The starting design is a 71-residue minibinder that lays its second and third helices against the hemin binding protein of Legionella. Every structure and every effect on binding described here is predicted by computation, and none has been measured.

Target sequence: MKLNAKLLSLIGALVMTSSAFASFGNLSPKACPNVSAIQAEGVSMALELFPRMFLTYQFSDYGTPHNWFFAVGFFKQEKEADAITEGKKSLSSLTGNPKPLLNEEGYWLCDYDIGDNLAAVAIYADLKNPLPIIKQFFQKLP

Starting binder: MTKKEVRAKIDALADRILNPGIREKYFDRYLYWLDEIYEGDDDADAPDDDAQHLLDYIEDSVDLVAKEYNN

Computed backbone of the complex, before any changes:
Amino acid sequence: MKLNAKLLSLIGALVMTSSAFASFGNLSPKACPNVSAIQAEGVSMALELFPRMFLTYQFSDYGTPHNWFFAVGFFKQEKEADAITEGKKSLSSLTGNPKPLLNEEGYWLCDYDIGDNLAAVAIYADLKNPLPIIKQFFQKLP
Amino acid sequence: MTKKEVRAKIDALADRILNPGIREKYFDRYLYWLDEIYEGDDDADAPDDDAQHLLDYIEDSVDLVAKEYNN
Repeated sequence: MKLNAKLLSLIGALVMTSSAFASFGNLSPKACPNVSAIQAEGVSMALELFPRMFLTYQFSDYGTPHNWFFAVGFFKQEKEADAITEGKKSLSSLTGNPKPLLNEEGYWLCDYDIGDNLAAVAIYADLKNPLPIIKQFFQKLP
Repeated sequence: MTKKEVRAKIDALADRILNPGIREKYFDRYLYWLDEIYEGDDDADAPDDDAQHLLDYIEDSVDLVAKEYNN
């Protein structure tokens, strides 16, 4: 029996409000995705934050018992496809061995190192869709 | 909208961050973003929709930063 998958599936199936999903944040991930797993999968999608400024991302379990939303930004590009290419290239500089940390909004985050002008984060995605919070994370970066 | 006009709006938004050190850090970040959109001097112009998307992004950032650091 895959306990984590079954447990998370049962919790995710509960008919509860967004606040109830925050309550289930106590089922914390034990580890962040490995850098090598993130590098192997790459990033395949981009989000334009404001004109010609992109964030690139990938959704995956990365070989963990949980689903994660990994994002790296910012990329100044004219086209989405070029931003994805730059996002993929940037992953060669990805480093770190973070531990999952719970933020004030109830999201588990893994904060990686990727260089001075970039930021890289994985957000726990089993219980709630982190896409809306991705923008907020990057909007708060100094 | 010109770069000068957008910079003035950014300056007004950043005033909502009450801690001077935090405000300076984020204002520098916002000016970096302005320079990425507006290549050139203060007379540089961009479509109003592009300028507004940048300003909306910055306003959302200011709201989050103020929430965290003004209390």

On one side of the site, binder W33, I37, L54 and Y57 gather around F50 on a target strand, while binder E36 and E39 form salt bridges with target K76. On the other side lies the end of the target chain. There, binder S61, Y26 and R29 hydrogen bond to the backbone of target Q139, K140 and P142 respectively, and binder E68 pairs with target K140. Each round modifies the current lead, meaning the best design up to that point.

Round 1 makes H53K in helix 3, which is predicted to strengthen binding. Both histidine and lysine rest against P51 in a target loop, so the contacts do not explain the gain. Lysine generally suits a helix better and might complement the binder's nearby acidic residues. This variant becomes the current lead.

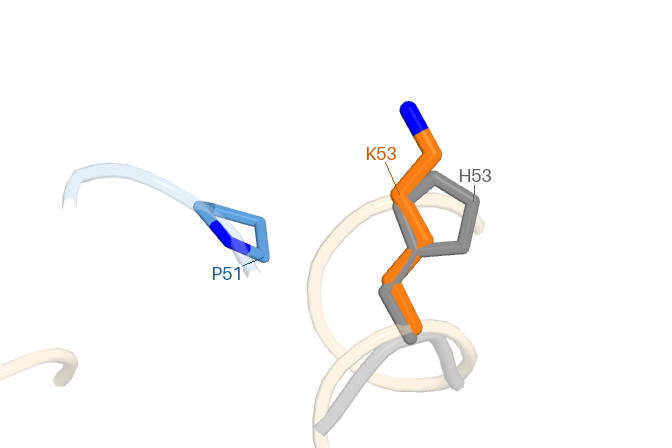
H53K beside target P51, with the old side chain in gray, the new one in orange and the target in blue. The close-ups each come from a single predicted structure, whose polar contacts are dashed; the text goes by what most predictions agree on, which may be fewer bonds.

Round 2 tries Y26I in helix 2, and predicted binding weakens. The tyrosine lies along target K140, L141 and P142 and hydrogen bonds to the K140 backbone, whereas isoleucine reaches only P142. Binder R29 picks up contact with target L141, including a hydrogen bond to its backbone, but that apparently cannot replace the tyrosine's reach and hydroxyl. Y26 stays.

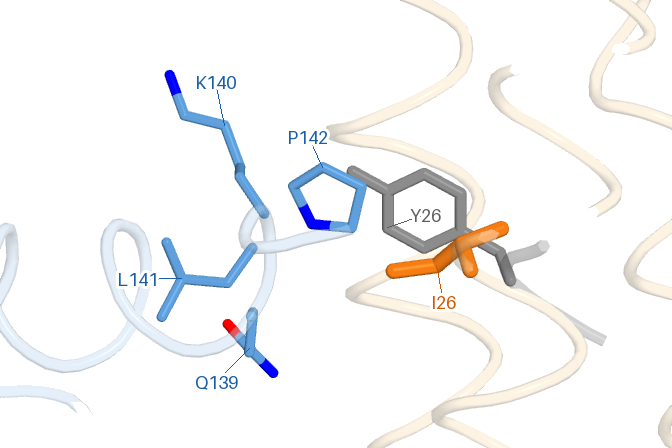
Y26I with target Q139, K140, L141 and P142.

In round 3, S61Y in helix 3 is predicted to weaken binding sharply. Serine sits against target Q139 and hydrogen bonds to its backbone, while the tyrosine variant cannot be placed reliably on the target. A likely reading is that the chains approach too closely here to admit a large ring, and the serine is kept.

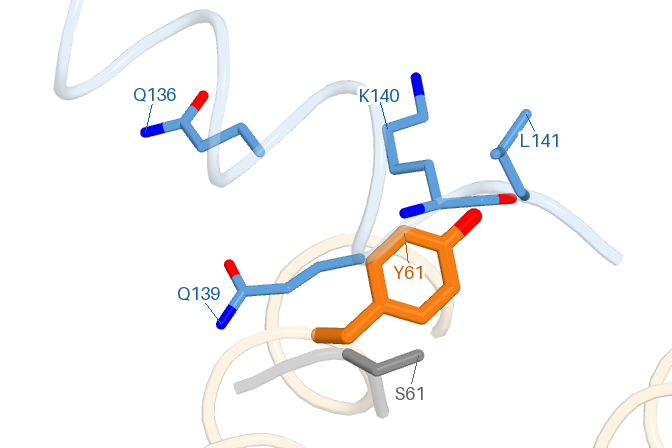
S61Y laid onto the earlier design's pose, with target Q136, Q139, K140 and L141.

Round 4 combines Y26A/L64Q, and the pair is expected to weaken binding. Alanine loses all the tyrosine's steady contacts. In helix 3, glutamine still touches target Q136 and K140 but gives up the leucine's contact with Q139. Elsewhere, binder E36 loses target M53 and a hydrogen bond to K76, and binder E39 loses its salt bridge, although binder R29 and Y57 gain contacts with target L141 and K135 respectively. The cost cannot be divided between the substitutions, and neither is retained.

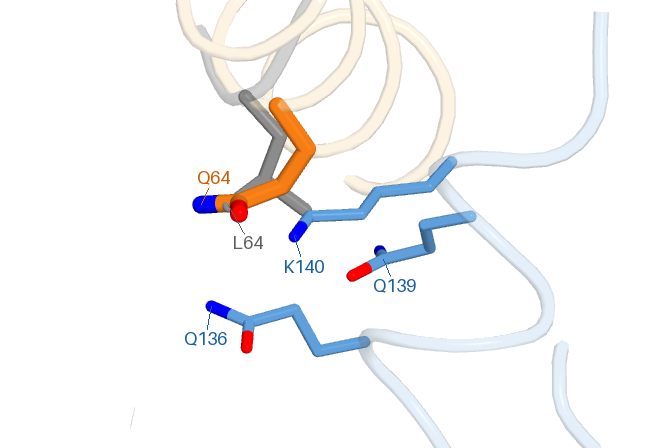
L64Q with target Q136, Q139 and K140.

R29K in helix 2, the substitution in round 5, leaves predicted binding about the same. Arginine touches target P142 and hydrogen bonds to its backbone. Lysine touches both L141 and P142 and moves the bond to the L141 backbone, while the backbone of binder E36 gains a bond to target R52. One long, positive side chain seems able to stand in for the other. The current lead keeps R29.

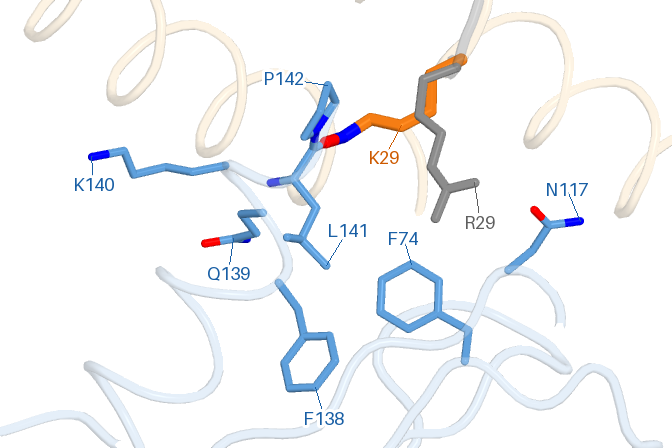
R29K among target F74, N117, F138, Q139, K140, L141 and P142.

Round 6 introduces W33L/D50I, with a large predicted weakening of binding. In the current lead, W33 in helix 2 spans target F50 and F74, and D50 in helix 3 touches target P51. The variant has no dependable bound arrangement to compare. Losing a broad ring against two phenylalanines is a plausible cost, but the aspartate replacement could also contribute. Both are dropped.

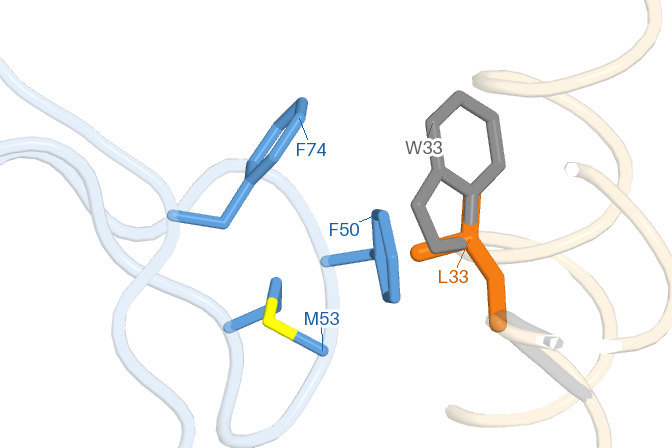
W33L superimposed on the earlier design's pose, with target F50, M53 and F74.

In round 7, Y57H in helix 3 is predicted to weaken binding. The tyrosine links the two sides of the site by touching target L49, F50 and Q139, and with histidine the binder's placement becomes uncertain. The smaller, more polar ring probably covers this largely hydrophobic surface less well, so Y57 remains.

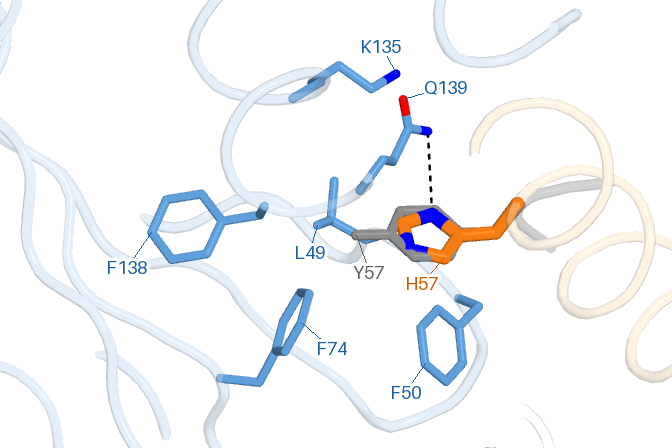
Y57H with target L49, F50, F74, K135, F138 and Q139.

Round 8 makes D60G, also in helix 3, and predicted binding strengthens. Aspartate and glycine both merely graze target Q139. The new contacts appear elsewhere: the backbone of binder Y57 hydrogen bonds to target Q139, and binder K67 forms a salt bridge with target E105. Glycine usually costs a helix some stability, but removing the side chain may let this one settle differently against the target. G60 joins K53 in the current lead.

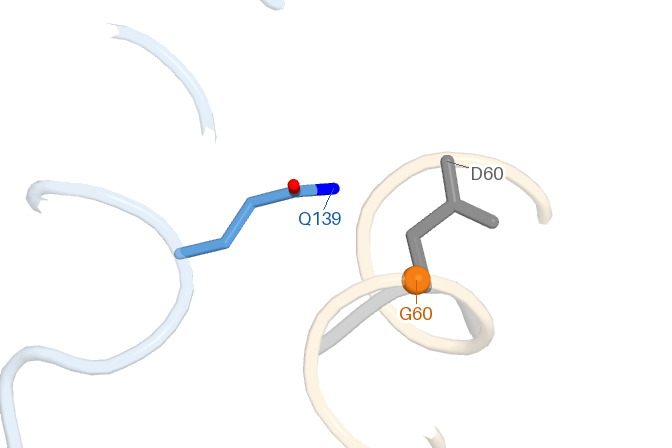
D60G next to target Q139.

Round 9 pairs D11E/I37F, which together are predicted to strengthen binding. Position 11 in helix 1 makes no lasting target contact with either acid. In helix 2, the isoleucine by now touches only target F50, whereas phenylalanine covers F50 and P51 and uses its backbone to hydrogen bond to target R52. Aromatic rings sit well against phenylalanine and proline, although neither substitution is tested alone and the gain belongs to the pair. Both are carried forward.

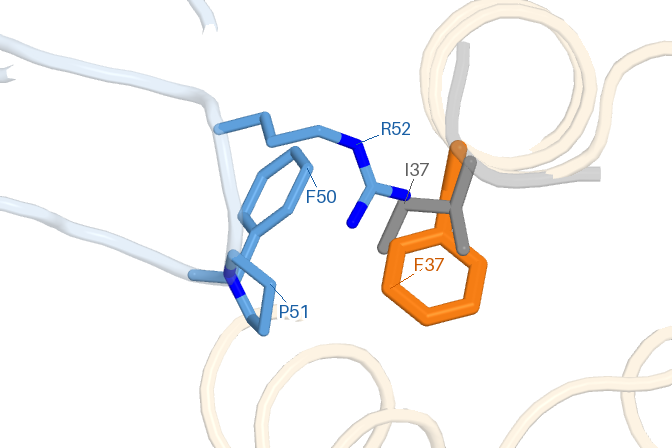
I37F with target F50, P51 and R52.

With E36Q in round 10, computed binding is essentially unchanged. This helix 2 glutamine preserves the glutamate's contacts with target M53 and K76, as well as the hydrogen bond from its own backbone to K76. Only the salt bridge goes, which suggests that this charge adds little, perhaps because binder E39 also pairs with that lysine. The current lead retains E36.

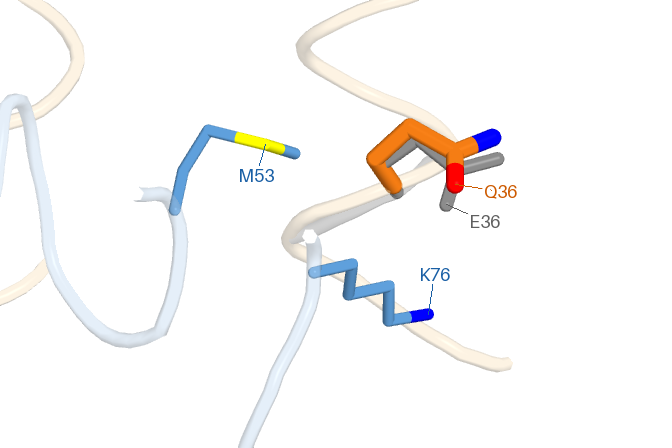
E36Q beside target M53 and K76.

Round 11 tests S61Q, which is expected to weaken binding severely. The serine's close fit and hydrogen bond at target Q139 give way to a complex too uncertain to interpret. Glutamine can form hydrogen bonds, as can the tyrosine tried earlier, so the shared problem is probably size. The substitution is discarded.

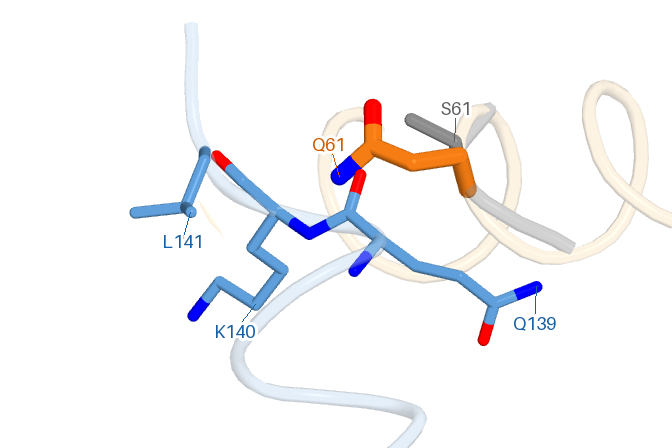
S61Q laid onto the earlier design's pose, with target Q139, K140 and L141.

In round 12, Y26F greatly weakens predicted binding. Without the hydroxyl, the residue loses both its hydrogen bond and its contact with target K140, and only brushes P142. The interface also shifts: binder R29 leaves target P142, and binder E36 loses target M53 and its salt bridge to K76. New contacts from binder I22, Y32 and W33 to target P142, N117 and M53 respectively do not compensate. The hydroxyl may help hold the whole binder in register, and Y26 is kept.

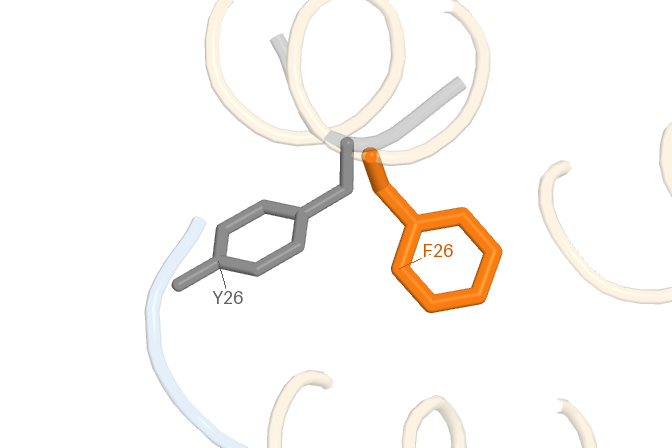
Y26F with the old binder laid onto the new pose and no target residue near enough to draw.

Round 13 brings K53I/Y57H, and binding is predicted to weaken substantially. Beforehand, binder K53 touches target P51, while binder Y57 meets target L49, F50, K135 and Q139. Afterward there is no trustworthy placement. Y57H was already unfavorable alone, and K53I may add to the cost, but the current lead has changed since that comparison. Neither is adopted.

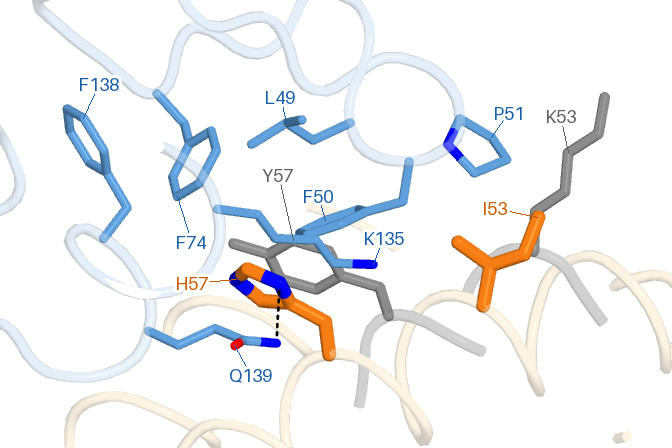
K53I/Y57H with target L49, F50, P51, F74, K135, F138 and Q139.

R29M follows in round 14 and is predicted to weaken binding by a wide margin. Methionine touches target L141 as well as the P142 that arginine touches, and binder E36 loses contact with target M53. These modest changes hardly explain the result. Since lysine is tolerated, positive charge may be what matters, possibly through attraction to the carboxylate at P142, where the modelled target chain ends. R29 stays.

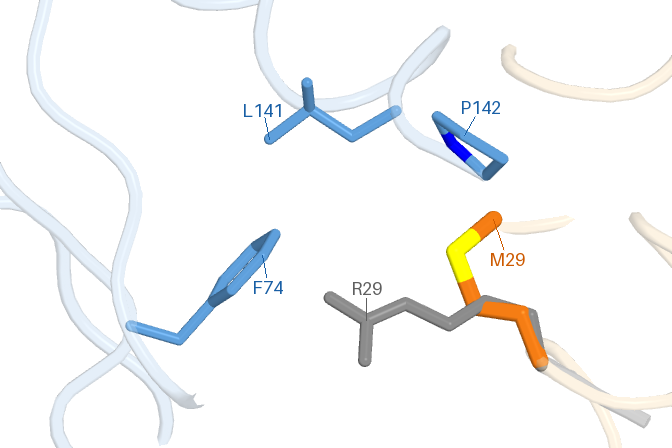
R29M with target F74, L141 and P142.

Round 15 makes Y26L, and modelled binding weakens. Leucine keeps contact with target P142 but neither touches K140 nor bonds to its backbone, while binder R29 regains a hydrogen bond to the P142 backbone. Every replacement at position 26 loses the K140 bond, which supports its importance, though that does not explain why phenylalanine fares worse than leucine. The current lead is unchanged.

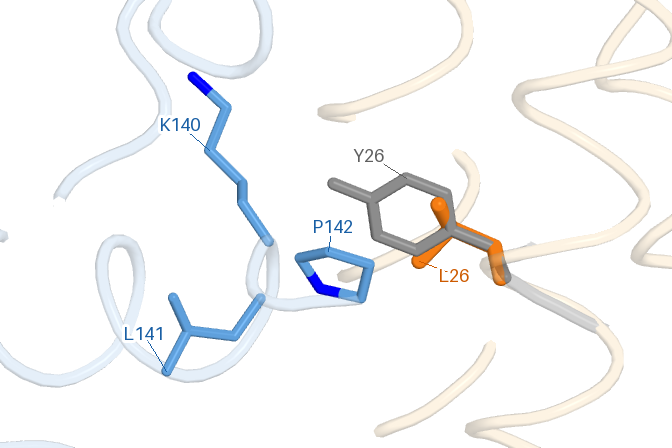
Y26L with the old binder laid onto the new pose, showing target K140, L141 and P142.

Round 16 combines Y57F/G60D, and predicted binding holds about level. Phenylalanine preserves the contacts with target L49, F50, K135 and Q139, along with the hydrogen bond from its own backbone to Q139. The restored aspartate skims target K135 and Q139, much as glycine skims Q139. The hydroxyl at position 57 therefore looks dispensable, but G60D reverses an earlier favorable substitution, so opposing effects could be cancelling. The pair is not carried forward.

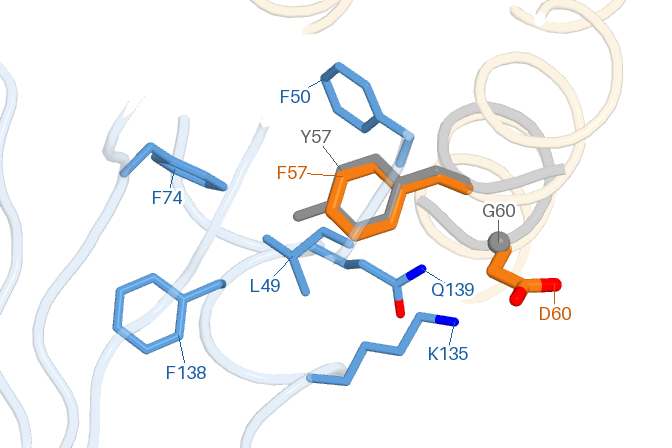
Y57F/G60D with target L49, F50, F74, K135, F138 and Q139.

The best design overall comes from round 9. It carries D11E/I37F/H53K/D60G, has a confidently modelled interface, and is predicted to bind far more strongly than the starting design.

Its sequence: MTKKEVRAKIEALADRILNPGIREKYFDRYLYWLDEFYEGDDDADAPDDDAQKLLDYIEGSVDLVAKEYNN

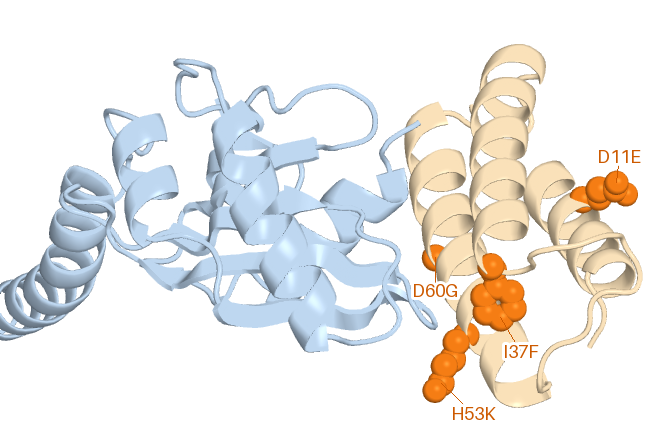
The whole final complex, with the target in pale blue, the binder in pale orange and side chains that differ from the start as orange spheres.

For this target, the predictions favor an aromatic cluster around its F50, formed by binder W33, F37 and Y57 and supported by L54. The evidence for W33 and F37 comes from paired substitutions, as does the apparent tolerance for phenylalanine at 57. Along the target's Q139 to P142 stretch, they favor a binder with a small serine at 61, a tyrosine with its hydroxyl at 26, and a positive arginine or lysine at 29. At the edges, lysine at binder position 53 and glycine at 60 are preferred for less certain reasons, while 36 accepts glutamate or glutamine. The changes to avoid, by these predictions, are adding bulk at 61, replacing the tyrosine at 26, removing the charge at 29 and putting histidine at 57.